Designing a nanobody against bacterial holo-[acyl-carrier-protein] synthase

How does a binder grip a surface crowded with charge? The site on this bacterial holo-[acyl-carrier-protein] synthase is mostly helical and rich in arginine, with glutamates and aromatic rings mixed in. Charged groups are costly to take out of water, so a binder has to repay that cost wherever it covers them.

Target sequence: MIIGIGSDLIDIRRIEKTLARHGSRFTERVFTERERAKAESRKRQADTYAKRFAAKEACSKALGTGLSHGVFWRDMEVINLPSGKPTMSLTNGAEVRLQSMMPEGMKAVVHLSITDEYPMAQAFVIIEAVPA

Starting nanobody (VHH): QVQLVESGGGSVQPGESLRLSCQASGRSISNDDMAWYRQAPGKQRELVARILPDLSIKYGDSAWGRFTISRDNTRNTVYLQMTSLNVEDTAVYYCNGAGFSGSDYLDIKDYWGRGTQVTVSS

Residues are numbered sequentially along each chain, without an antibody numbering scheme. All structures and outcomes here are computed, and no binding has been measured.

Trial 1. What does Leu52→Phe do in the nanobody's CDR2 loop? Prediction: The mutation is beneficial. Leucine rests against target Arg29, while phenylalanine reaches Glu28 as well, and binder Arg50 settles against target Arg25. A broad ring probably covers the carbon stems of these charged side chains better. Phe52 is carried forward.

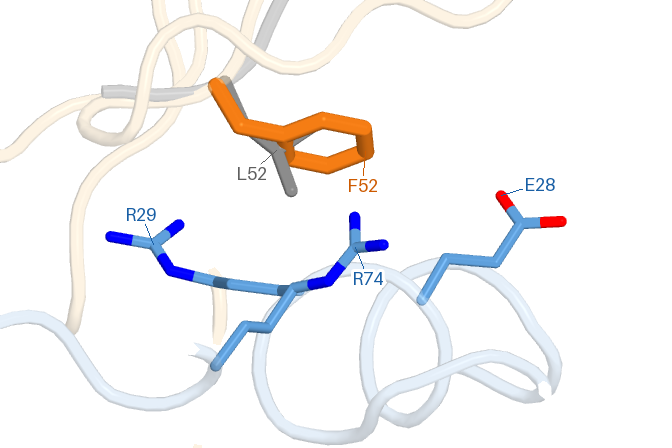
Leu52→Phe beside target Glu28, Arg29 and Arg74, with the old side chain in gray, the new one in orange and target residues in blue. In every panel, a dashed line is a polar contact in that particular model; the text counts only contacts that most of the models share.

Trial 2. How does Ser56→Gly, also in CDR2, fare? Prediction: It is superior by the score to the best design so far. Serine hydrogen-bonds to target Arg74, which glycine only grazes. A lost bond does not explain a gain, though glycine may let the loop adopt a more comfortable shape. Gly56 is kept alongside Phe52.

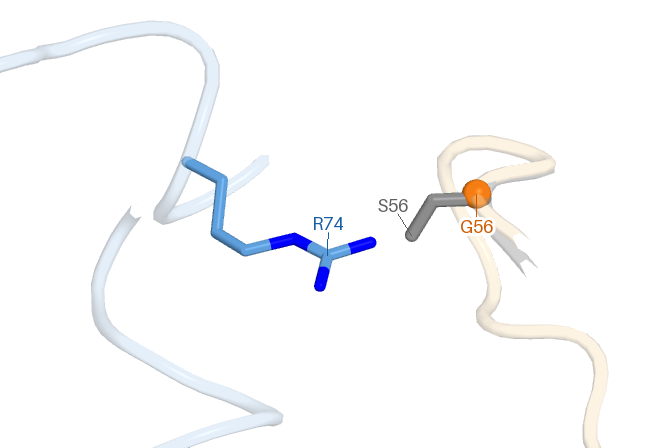
Ser56→Gly near target Arg74.

Trial 3. What follows from Asp104→Gly in CDR3? Prediction: The effect is neutral. The salt bridge to target Arg14 disappears. Binder Ala98 loses its backbone hydrogen bond to target Arg29 and binder Tyr105 leaves target Phe53 and Trp73, while binder Leu106 gains target Ile15. The bridge may be worth little because water competes for both charges. Asp104 stays.

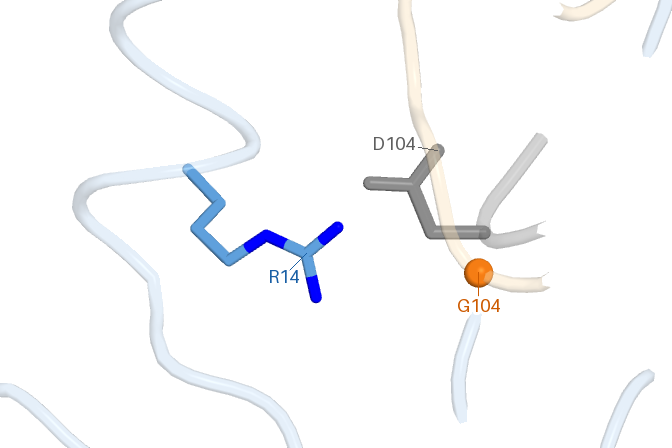
Asp104→Gly near target Arg14.

Trial 4. What is the effect of Phe52→Gln? Prediction: This mutation is deleterious. In the best design so far, the ring lies against target Glu28, Arg29 and Arg74. Glutamine instead hydrogen-bonds to Arg74 and the backbone of Glu28, while binder Asp33, Arg50 and Lys58 lose packing against the target. The new bonds apparently cannot replace a broad nonpolar surface, and Phe52 is retained.

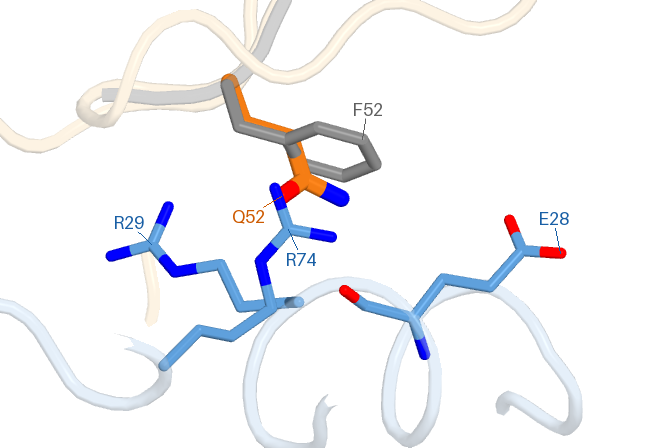
Phe52→Gln with target Glu28, Arg29 and Arg74.

Trial 5. And Phe52→Asp? Prediction: It is far inferior by the score. The model cannot place this binder reliably, so no new contacts can be described. Although target Arg29 and Arg74 might seem to invite an acid, aspartate removes the ring and would bring a negative charge near target Glu28. Either could contribute, and the mutation is dropped.

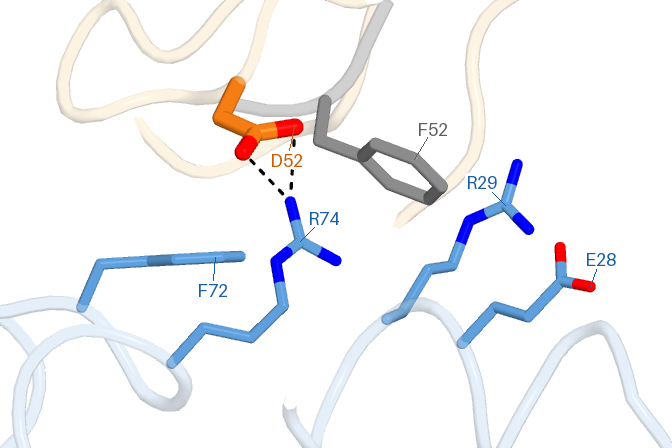
Phe52→Asp with target Glu28, Arg29, Phe72 and Arg74.

Trial 6. What happens with Phe52→Asp/Ile108→His, spanning CDR2 and CDR3? Prediction: The pair is strongly deleterious. Ile108 ordinarily nestles against target His22, Arg25 and Phe26, with a backbone hydrogen bond to His22, but this variant again has no trustworthy binding arrangement. Asp52 alone has that effect, so histidine's own contribution is unknown. Neither mutation is kept.

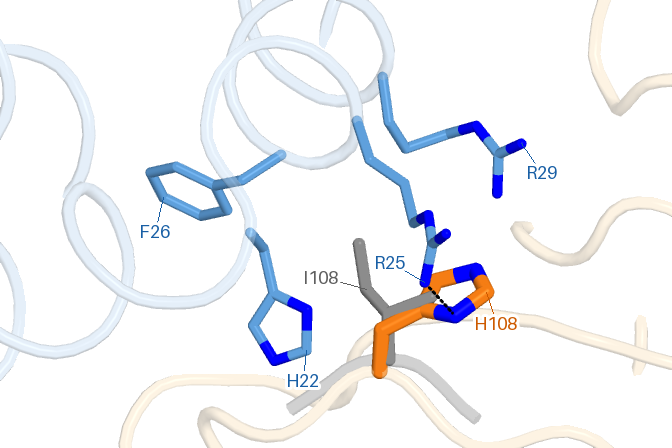
Ile108→His, from the double mutant, with target His22, Arg25, Phe26 and Arg29.

Trial 7. How does the CDR2 pair Arg50→Asp/Pro53→Ser compare? Prediction: It scores far below the best design so far. Arg50 lies against target Arg25 despite their like charges, and aspartate turns this into a salt bridge. Serine, however, gives up most of proline's contact with target Phe72. Further away, binder Leu106 loses its backbone hydrogen bond to target Thr18, among other shifts. Lost packing or a looser loop may outweigh the better charge match, but the two mutations cannot be separated here. Both are discarded.

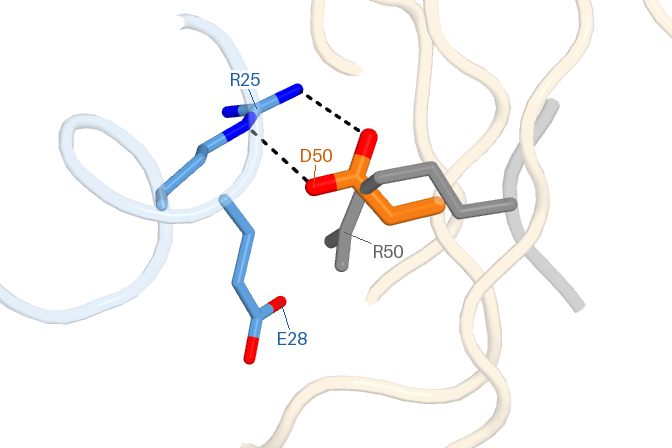
Arg50→Asp, from the double mutant, with target Arg25 and Glu28.

Trial 8. What does Ile108→Tyr bring to CDR3? Prediction: The change is deleterious. Tyrosine preserves isoleucine's contacts, reaches target Arg29 and hydrogen-bonds to the backbone of Arg25. Binder Asp33 and Arg50 gain salt bridges too. However, binder Asp107 loses its links to target Arg21 and His22, and the Ala98 backbone lets go of Arg29. The larger ring seems to fit at its neighbours' expense, so Ile108 remains.

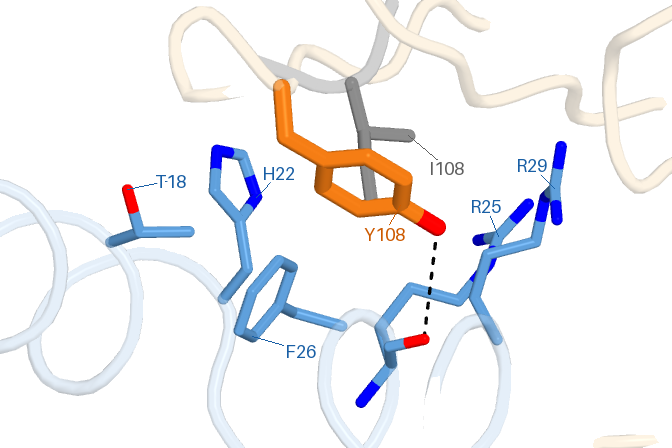
Ile108→Tyr with target Thr18, His22, Arg25, Phe26 and Arg29.

Trial 9. Where does Phe100→Trp, in CDR3, leave the design? Prediction: It is about level by the score. Phenylalanine leans on target Arg29, and tryptophan extends to Arg25 and Phe26 too. The surrounding contacts shift as in trial 3, with Tyr105 leaving target Phe53 and Trp73. Gains and losses may cancel, and Phe100 is retained.

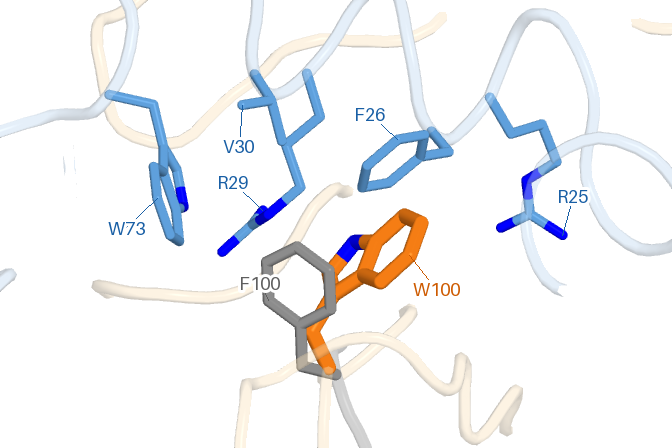
Phe100→Trp with target Arg25, Phe26, Arg29 and Trp73.

Trial 10. What comes of Gly99→Ala, one position earlier? Prediction: The mutation is neutral. Glycine only brushes target Arg29, and alanine has no lasting contact. Binder Pro53 gains Arg29 and binder Ser103 hydrogen-bonds to target Arg14, while Ala98 and Tyr105 lose the same contacts as in trial 9. The loop appears to resettle without net benefit, so alanine is not adopted.

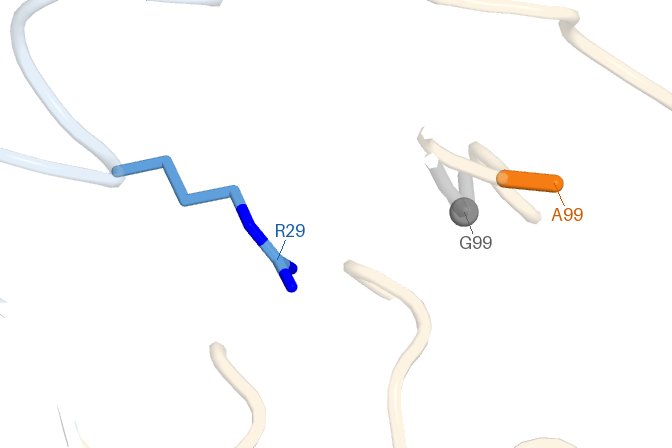
Gly99→Ala near target Arg29.

Trial 11. What about Gly99→Glu/Tyr105→Arg, both in CDR3? Prediction: Together they are beneficial. Tyr105 sits against target Phe53, Leu67 and Trp73, whereas arginine keeps Trp73 and forms a salt bridge with target Glu57. Glu99 finds no stable partner on the target. Binder Phe100 gains Trp73, Pro53 gains Arg29 and the Ser103 backbone bonds to Arg14, although Ala98 loses its bond to Arg29. Arginine plausibly suits a spot where an acid lies near an aromatic ring, but neither mutation is tested alone. Both are carried forward.

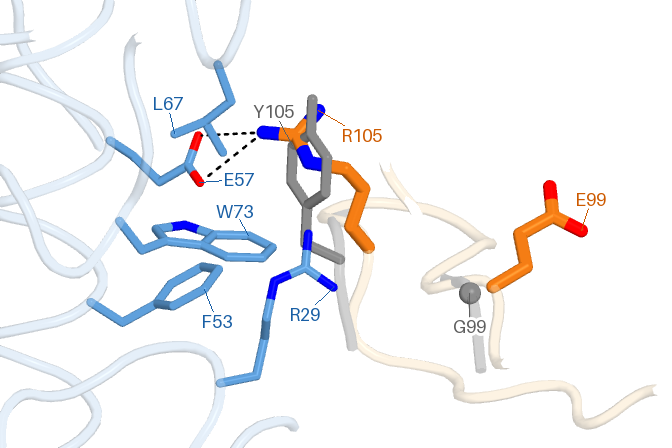
Gly99→Glu/Tyr105→Arg with target Arg29, Phe53, Glu57, Leu67 and Trp73.

Trial 12. How does Phe100→Leu perform in this background? Prediction: It is inferior by the score. Leucine touches the same target residues that phenylalanine now does: Phe26, Arg29 and Trp73. Yet binder Arg105 loses Trp73, Pro53 loses Arg29 and the Ser103 backbone releases Arg14, although the Ala98 bond returns. Since tryptophan is tolerated in trial 9, a flat aromatic face may be what this position needs. Phe100 stays.

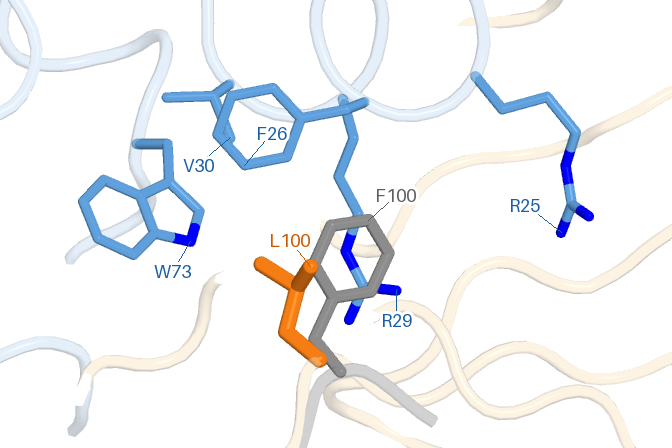
Phe100→Leu with target Phe26, Arg29 and Trp73.

Trial 13. What is the result of Ile108→Thr? Prediction: The mutation is strongly deleterious. Threonine still touches target His22 but loses the backbone hydrogen bond to it, along with the contacts to Arg25 and Phe26. Binder Asn31 and Pro53 also part from target Arg29, and Phe100 from Phe26. Threonine is branched like isoleucine, but is probably too short and polar to anchor the loop. It is not kept.

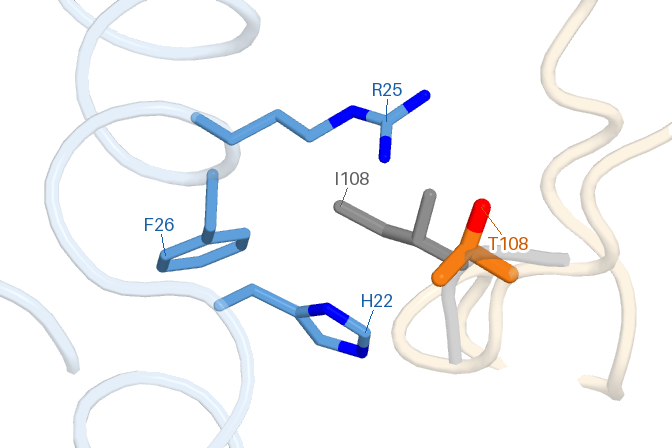
Ile108→Thr with target His22, Arg25 and Phe26.

Trial 14. And Ile108→Ser? Prediction: This too is far inferior by the score. Serine has only a glancing contact with target His22, and Asn31, Pro53 and Phe100 suffer the same losses as with threonine. Taken with tyrosine, these results suggest that the position calls for a nonpolar side chain of moderate size. Ile108 stays.

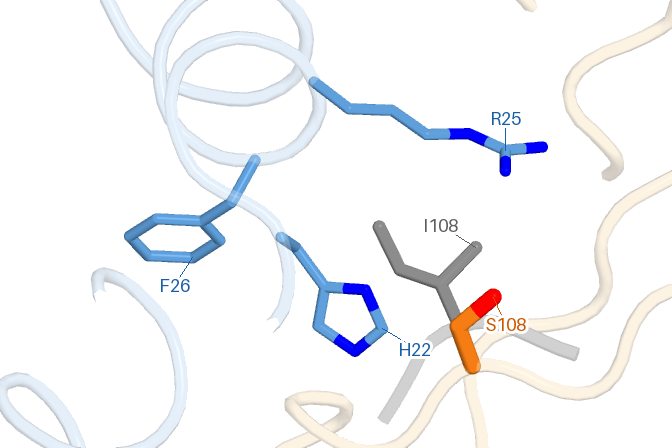
Ile108→Ser with target His22, Arg25 and Phe26.

Trial 15. What does Arg50→Ser do in CDR2? Prediction: It is deleterious. Serine removes the like-charge pairing with target Arg25, but also the packing against it, and makes no steady contact of its own. Arginines can lie against each other despite their charge, and here that contact seems worth more than the repulsion costs, which also fits trial 7. Arg50 is retained.

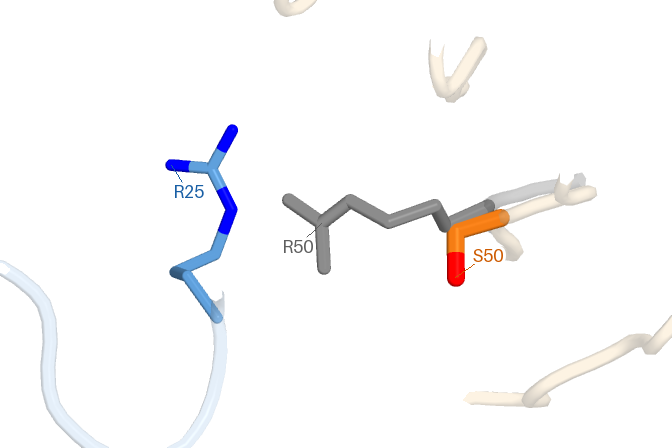
Arg50→Ser near target Arg25.

The best design overall comes from trial 11 and carries Leu52→Phe/Ser56→Gly/Gly99→Glu/Tyr105→Arg. It is far superior to the starting nanobody by the score, and its interface is predicted with confidence.

Final sequence: QVQLVESGGGSVQPGESLRLSCQASGRSISNDDMAWYRQAPGKQRELVARIFPDLGIKYGDSAWGRFTISRDNTRNTVYLQMTSLNVEDTAVYYCNGAEFSGSDRLDIKDYWGRGTQVTVSS

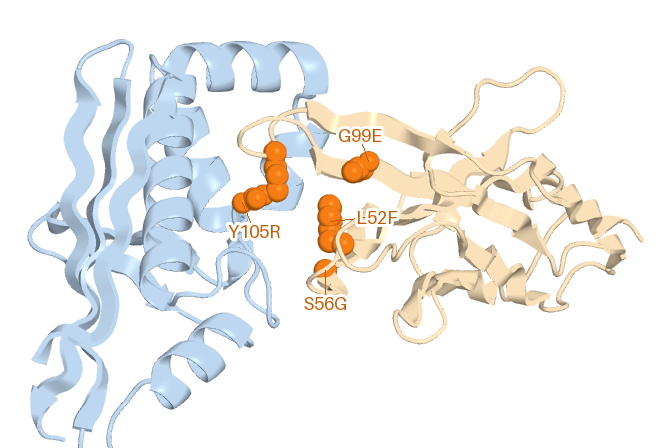
The final complex, with the target in pale blue, the binder in pale orange and the side chains that differ from the start as orange spheres.

What does this target want from a binder? The predictions favor close packing against its charged side chains and the rings among them. On the binder, that means phenylalanine at 52 across target Glu28, Arg29 and Arg74, an aromatic ring at 100 against Phe26, Arg29 and Trp73, and isoleucine at 108 against His22, Arg25 and Phe26. They also favor arginine at 50 beside target Arg25, glycine at 56, and Arg105 facing target Glu57, the last tested only together with Glu99.

Around these positions, binder Asp33, Asp54, Lys58, Asp107 and Asp110 form modelled salt bridges and Leu106 adds nonpolar contact, though none is varied here. The bridge from Asp104 appears dispensable when tested. The predictions argue against glutamine or aspartate at 52, leucine at 100, serine at 50, and either small polar residues or bulky tyrosine at 108. Above all, they discourage giving up a well-fitted side chain merely to add a hydrogen bond or match a charge.